Mutating a minibinder against thiamine-phosphate pyrophosphorylase

A methionine at the very start of the target chain lies within the binding site, among loops and short stretches of helix and strand. The target is thiamine-phosphate pyrophosphorylase from Maricaulaceae, possibly just one domain of it, and a 63-residue minibinder meets it with two helices. The structures and every effect on binding are computational predictions, not measurements.

Target: MPALFAFTDPDRTPNLLALAARLGPGTGMILRHFGRADIKALAAPLAQMAMRQGSLLFIAADPVLALRVKADGVHWPERDMAQIRRWRRRAPHLLVTAAAHSPAALRRASTLADGVFLSPVFASNSPSAGTPLGLLRASSMARQVAGPVLALGGVAIDDLPALQARGFYGAGAVEAFSLS

Starting binder: FRTLEAYLEYQIRVFAEKNRDYLKSLGFDDAEILEKGREKVEQNRATYAVVWEHRPAAALRRE

A model of the two together, with the target as the first chain:
Amino acid sequence: MPALFAFTDPDRTPNLLALAARLGPGTGMILRHFGRADIKALAAPLAQMAMRQGSLLFIAADPVLALRVKADGVHWPERDMAQIRRWRRRAPHLLVTAAAHSPAALRRASTLADGVFLSPVFASNSPSAGTPLGLLRASSMARQVAGPVLALGGVAIDDLPALQARGFYGAGAVEAFSLS
Amino acid sequence: FRTLEAYLEYQIRVFAEKNRDYLKSLGFDDAEILEKGREKVEQNRATYAVVWEHRPAAALRRE
């Protein structure tokens, strides 16, 4: 499981190829296309770049695209984590991550995925953002499961050492990866 | 997979198969493709070790 992930946001990371060019071994990218054809079309060149640079590419919620472009894994939103067992049988080579937003979801996802993103850990600037878990509660939740738990939501790259000291395996970020 | 090394070898073979047509089009032969797979898997050894250690046992038993 990579310890550090870049989550794509089409509105915030307009040059995904440039972002991907900065990634290397031990890092992953999660391509979230949201059904947009222009973002889906980037999956193949991103997969080729990950292969050359030693980074890992995950496709969100789209195992068919992941197989077609020969990506390294699939990321599942919380509401789709039931799909994990089916696709693990069909494509056992794919690495699997899932999202979880509660203690119950975290426990369930830990029995299904290779790593689980627990979110939102920190506050975001969005007025519509949900209430963050906070570092103490999120750390307590992460320590209660045996598998890798990664922090997501309001996370910066500089937070990684402090998160790892508090029971997180790693972290994912959207905004913090601009130039990392 | 009974050992991490068996799991890594599986991932190396998968890399070679999934990327074969592309790497062949760039002029690599099968031995070179396999070596590229070894390099990528070794560069990410810690990543695959964590997956092998923590992946649900039923899935690993088959692979």

Each round mutates the parent, meaning the best design so far. Mutations are always in the binder.

1. N44M replaces a helix 2 asparagine that hydrogen-bonds to the backbone of target G26 and G54. Assuming the binder acquires it, the complex is predicted to be far less stable. The model finds no reliable placement for the variant. Methionine lacks the amide that makes those bonds, which probably explains the loss.

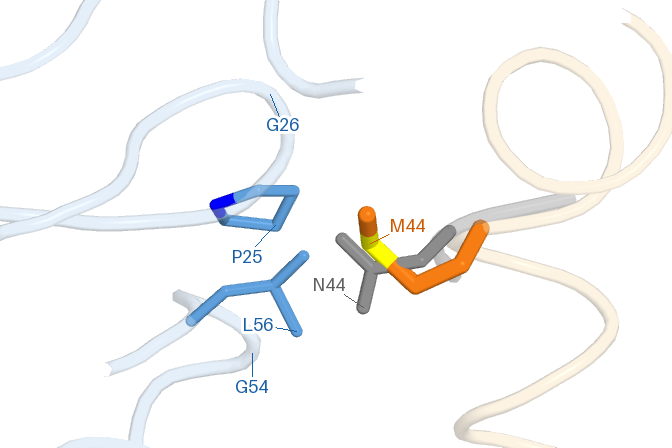
N44M near target P25, G26, G54 and L56, with the old side chain gray, the new one orange and target residues blue. Here and below, any dashes link polar atoms that lie close in one sampled model; the text follows the consensus of the predictions, so the two can differ.

2. Y10E and N44Y come together. Y10, in helix 1, rests against target H93 and hydrogen-bonds to its backbone, while N44 bonds to the target glycines. This variant is one to drop, with far weaker predicted binding. It has no dependable docking. Losing the ring at 10 or crowding the site at 44 could each be responsible.

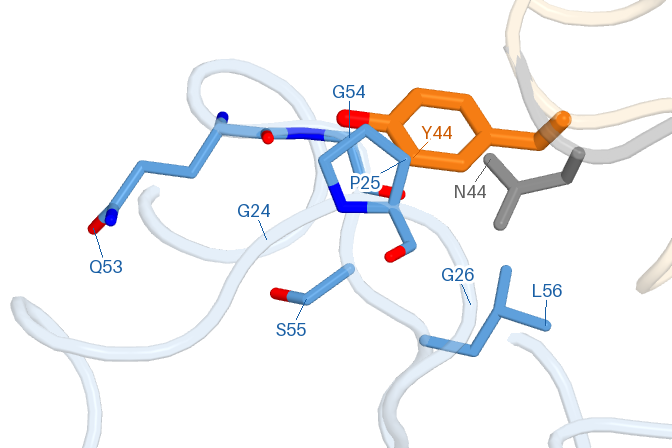
N44Y, overlaid on the parent's pose, near target P25, G26, G54 and L56.

3. V50S changes a helix 2 valine nestled against target M1, P148 and Y169. It likely favors complex formation, and the variant becomes the parent. The serine keeps contact with Y169 and hydrogen-bonds to the M1 backbone. Binder T47 adds a bond to that backbone too, though binder V51 loses touch with M1. A small hydroxyl seems well suited to the exposed polar groups at the target's chain end.

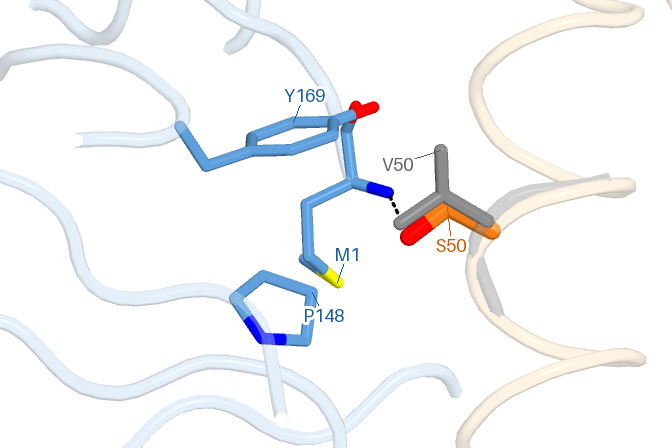
V50S beside target M1, P148 and Y169.

4. R55K and P56M alter neighbors in helix 2. R55 forms a salt bridge with target D114, bonds to the backbone of P92 and L94, and lies against the like-charged R88. P56 touches target T111, L112 and A113. Our model suggests that the pair hinders recognition of the target. K55 stays near R88 and bonds to the T111 backbone but loses the salt bridge, and M56 finds no lasting partner. Binder Y10 and Q11 also lose their bonds to H93. Lysine may be unable to replace arginine's broad bonding group, although neither mutation is isolated.

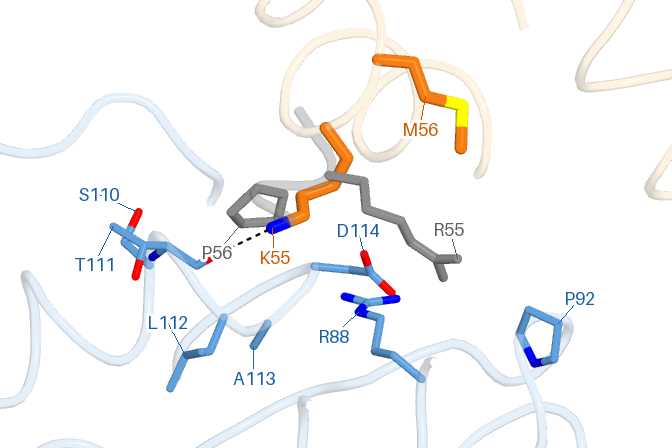
R55K and P56M near target R88, P92, T111 and D114.

5. K40Q replaces a helix 2 lysine that touches target G54, bonds to the S55 backbone and pairs with D72. With this mutation, the complex is expected to be about as stable as before, so the parent stays. Q40 only grazes target L56, and binder Q11 and K18 lose backbone hydrogen bonds. The salt bridge appears dispensable, perhaps because water competes for its charges.

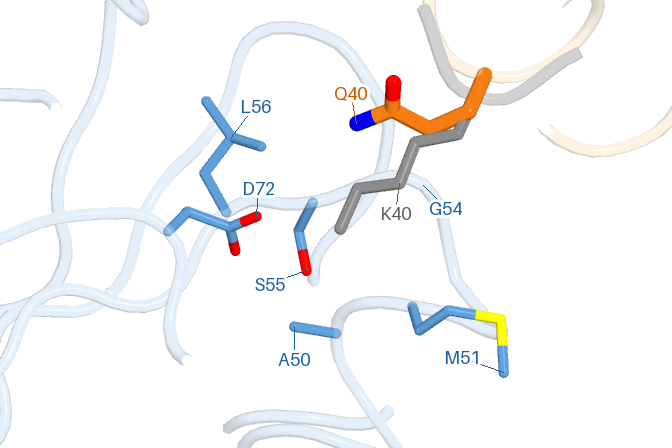
K40Q near target G54, S55, L56 and D72.

6. N44I and V51F are both in helix 2. In this parent, N44 touches target L56 as well as bonding to the glycines, and V51 sits against target L95 and D114. The variant is discarded, as it is predicted to bind far worse. No trustworthy complex emerges. Isoleucine cannot make the asparagine's bonds, which may be explanation enough, so the effect of phenylalanine remains unknown.

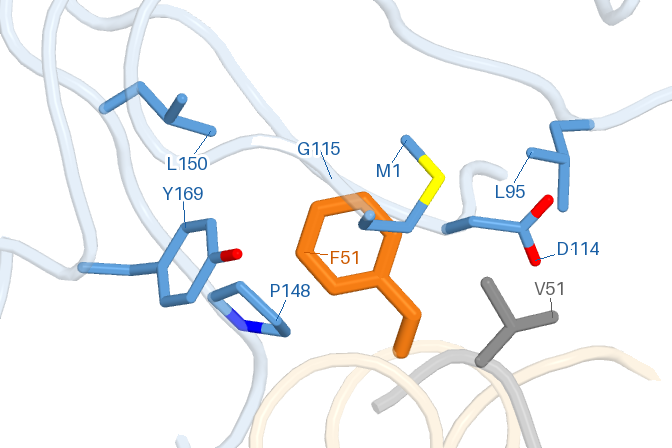
V51F near target M1, L95, D114 and P148.

7. Y22T shrinks a helix 1 tyrosine lying against target Q48 and M51. It likely leaves complex formation essentially unaffected, and is not adopted. Threonine only brushes the same residues, suggesting that the ring contributes little at this edge of the interface.

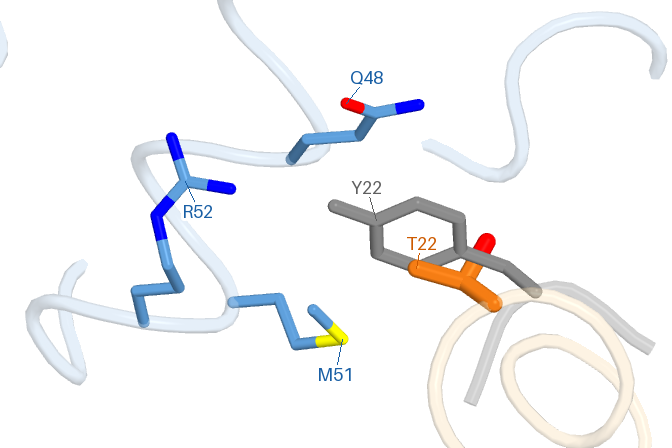
Y22T beside target Q48, M51 and R52.

8. T47Y and P56I come as a pair. T47 hydrogen-bonds to the backbone of target M1 and fits against M1, P2 and L56, while P56 touches target T111 through A113. Our model suggests that they severely hinder recognition. The binder's position becomes uncertain. Tyrosine may be too large for the threonine's snug site, but isoleucine could share the blame.

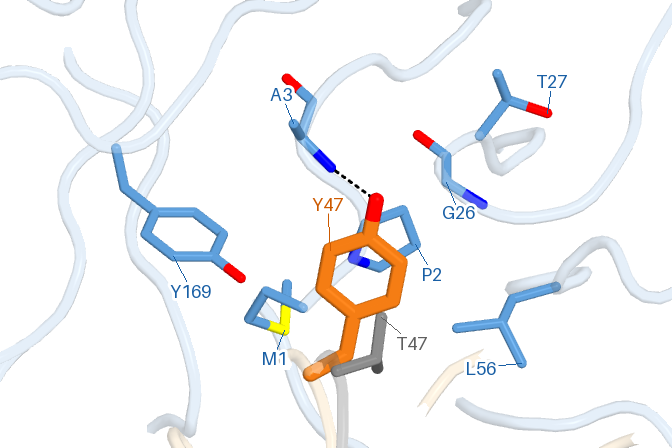
T47Y near target M1, P2, G26 and L56.

9. K40M and Q43L replace the lysine paired with target D72 and a helix 2 glutamine resting on target P25. Assuming the binder acquires both, predicted stability is about the same, and the parent is kept. L43 still rests on P25, while M40 skims target M51 through G54. As in round 5, the charge at 40 seems optional, and the contact with proline apparently needs no amide.

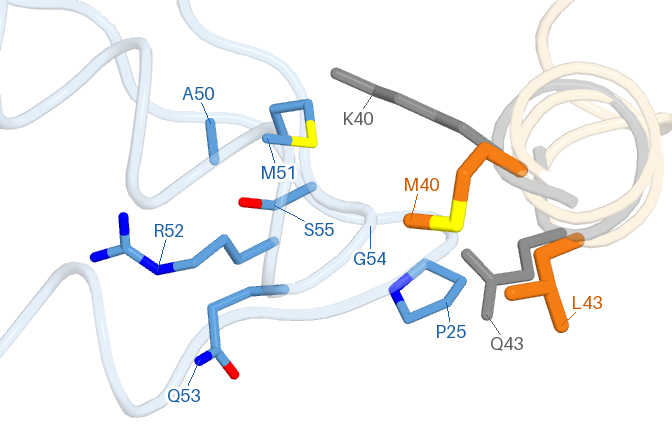
K40M and Q43L near target P25, M51, R52 and G54.

10. Y10V removes the ring that lies on target H93, along with the hydroxyl that can bond to its backbone. This variant is dropped for far weaker predicted binding. Valine makes no consistent contact with the target and is probably too short to reach the histidine. Because it is the only mutation, the loss can be assigned to position 10.

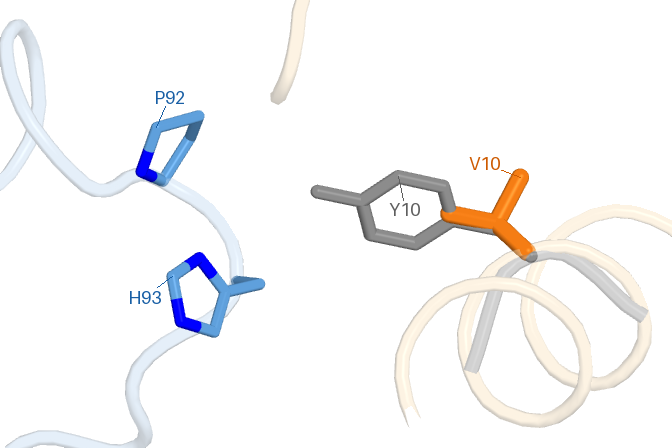
Y10V near target P92 and H93.

11. Y10H and F15P change the tyrosine on target H93 and a helix 1 phenylalanine on target M51. Together they likely disfavor complex formation strongly. H10 still lies against H93 but without the hydrogen bond, and P15 leaves M51 and just grazes H93. Binder K18 shifts from target K70 and A71 toward H93. Proline may distort the helix, so this is no clean test of histidine.

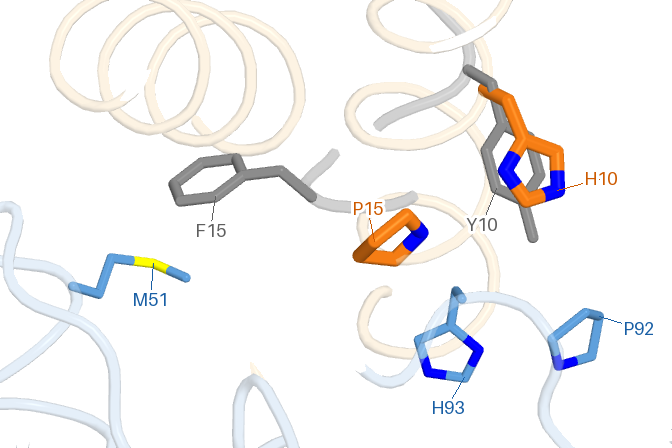
Y10H and F15P near target M51, P92 and H93.

12. Q43M and R55Y replace the glutamine on target P25 and the arginine paired with target D114. Our model suggests that recognition suffers greatly. M43 keeps the P25 contact. Y55 hydrogen-bonds to target R88 and touches D114, but the salt bridge and backbone bonds are gone, and binder N44 loses its bond to G26. Since position 43 accepts leucine in round 9, losing the arginine is the likelier cause.

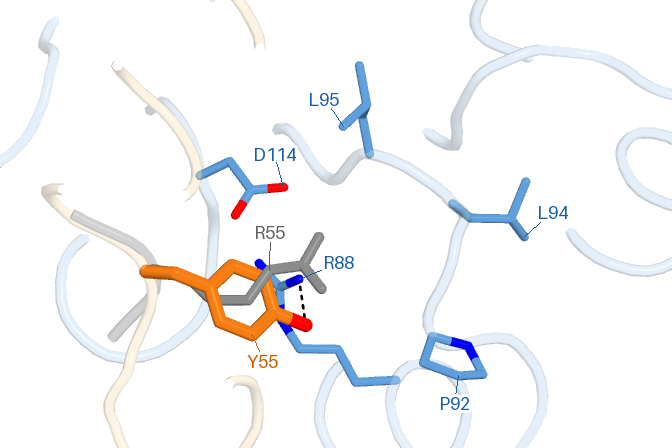
R55Y near target R88, P92, L94 and D114.

13. Y7V shortens a helix 1 tyrosine that makes only glancing contact with target L95. With this mutation, the complex is computed to be far less stable. The model cannot settle on a placement. So faint a contact does not explain the result, though the ring might support the binder's own fold.

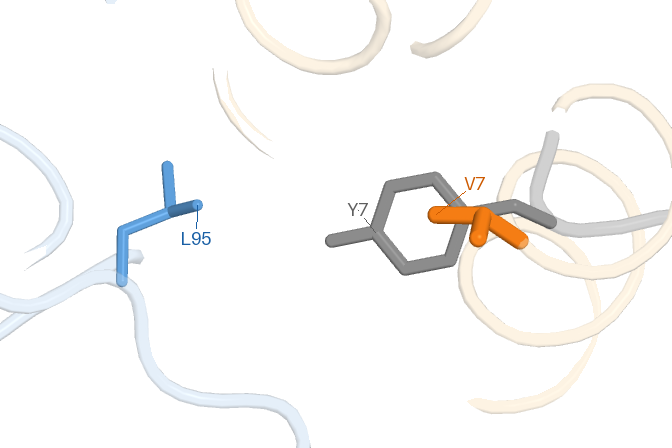
Y7V near target L95.

14. Q11N and N44M change a helix 1 glutamine bonded to the backbone of target H93 and the asparagine bonded to target G26 and G54. The variant is set aside, with far poorer binding expected. Its docking is unreliable. N44M alone has this effect in round 1, so little can be learned about Q11N.

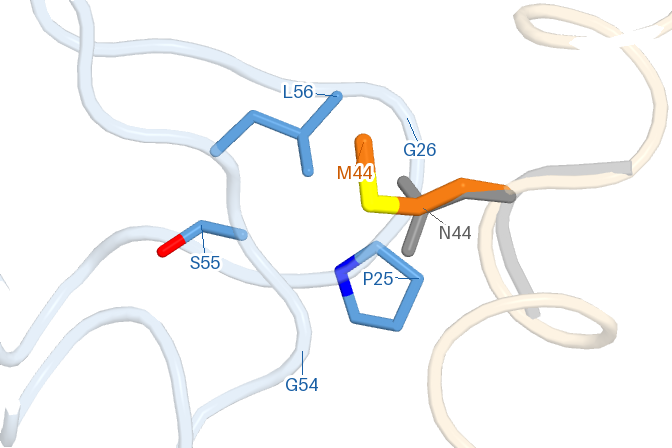
N44M, overlaid on the parent's pose, near target P25, G26, G54 and L56.

15. K40L and S50D replace the lysine paired with target D72 and the serine against target M1 and Y169. They likely disfavor complex formation by a wide margin. L40 touches G54, and D50 hydrogen-bonds to both Y169 and the M1 backbone. However, binder N44 loses its bond to G26, and binder T47 loses its main-chain bond to M1. Given the earlier tolerance at 40, the cost of partly burying an aspartate is a plausible but unproven cause.

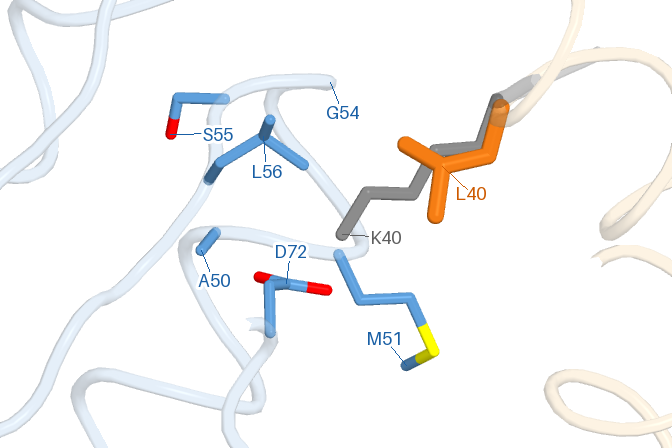
K40L near target G54, S55, L56 and D72.

16. N44E puts an acid in place of the amide bonded to target G26 and G54. Our model suggests that it sharply hinders recognition. No credible bound arrangement is found. Glutamate is longer and cannot donate hydrogen bonds in its charged form. Together with N44M, this suggests that the site needs a compact donor and that polarity alone is insufficient.

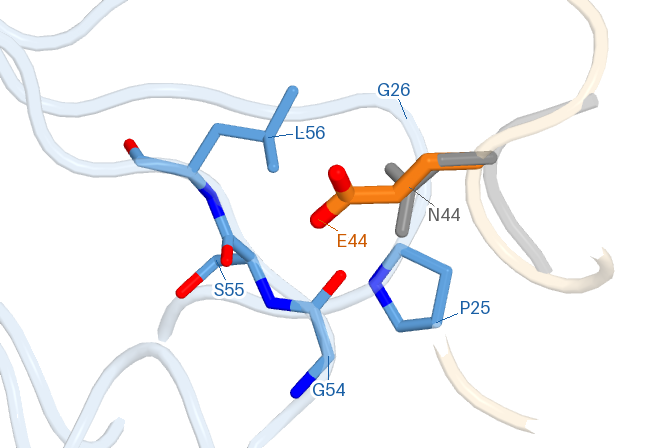
N44E, overlaid on the parent's pose, near target P25, G26, G54 and L56.

17. Q11R and P56Y change the glutamine bonded to the backbone of target H93 and the proline against target T111 through A113. Assuming the binder acquires both, the complex is predicted to be more stable, and this variant becomes the parent. R11 keeps the H93 bond, while Y56 only brushes target P92. Binder V51 regains M1, N44 gains P25 and K40 bonds to the R52 backbone, although Y10 loses its hydrogen bond. The binder may be settling into a better fit, but the contacts give no clear explanation, and neither mutation can take the credit alone.

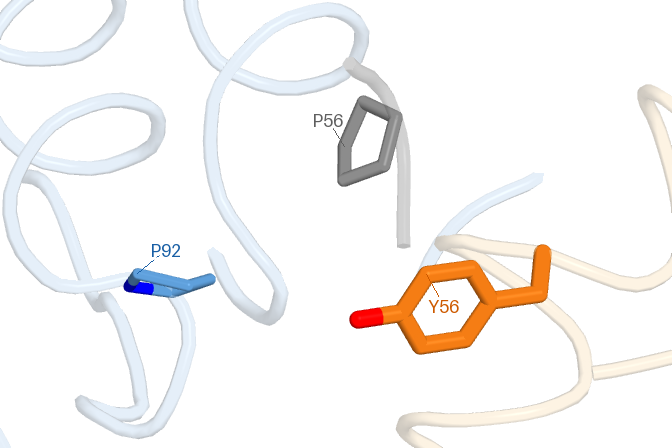
P56Y near target P92, with the previous binder overlaid on the new pose.

The best design overall carries Q11R, V50S and P56Y. It is predicted to bind better than the start, with a confidently modelled interface.

Final binder: FRTLEAYLEYRIRVFAEKNRDYLKSLGFDDAEILEKGREKVEQNRATYASVWEHRYAAALRRE

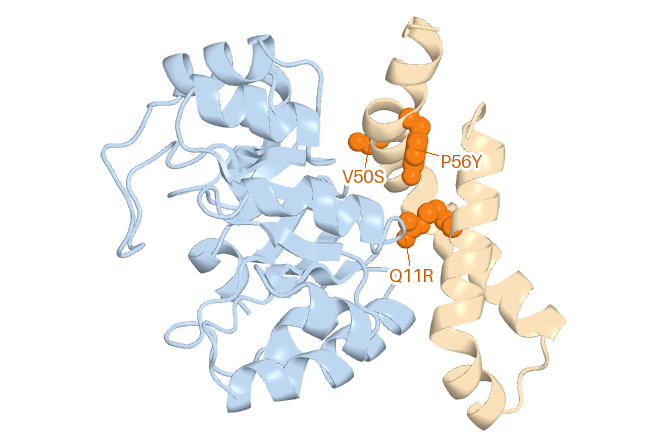
The final complex, with the target pale blue, the binder pale orange and side chains that differ from the start as orange spheres.

The predictions favor a binder that satisfies this target's exposed backbone. The clearest preferences are asparagine at binder position 44, bonding to target G26 and G54, and a small hydroxyl at 50, beside target M1. Tyrosine at 10 covers target H93, and its packing may matter more than its hydrogen bond. Tyrosine at 7 is also favored, for reasons the contacts leave open.

Evidence from paired mutations more tentatively supports arginine at 55 for target D114, threonine at 47 against target M1 and P2, and R11 together with Y56. Binder positions 22, 40 and 43 appear more forgiving. The predictions argue against longer or hydrophobic residues at 44 and valine at 7 or 10, and they advise caution with an acid at 50, bulk at 47 and proline within helix 1.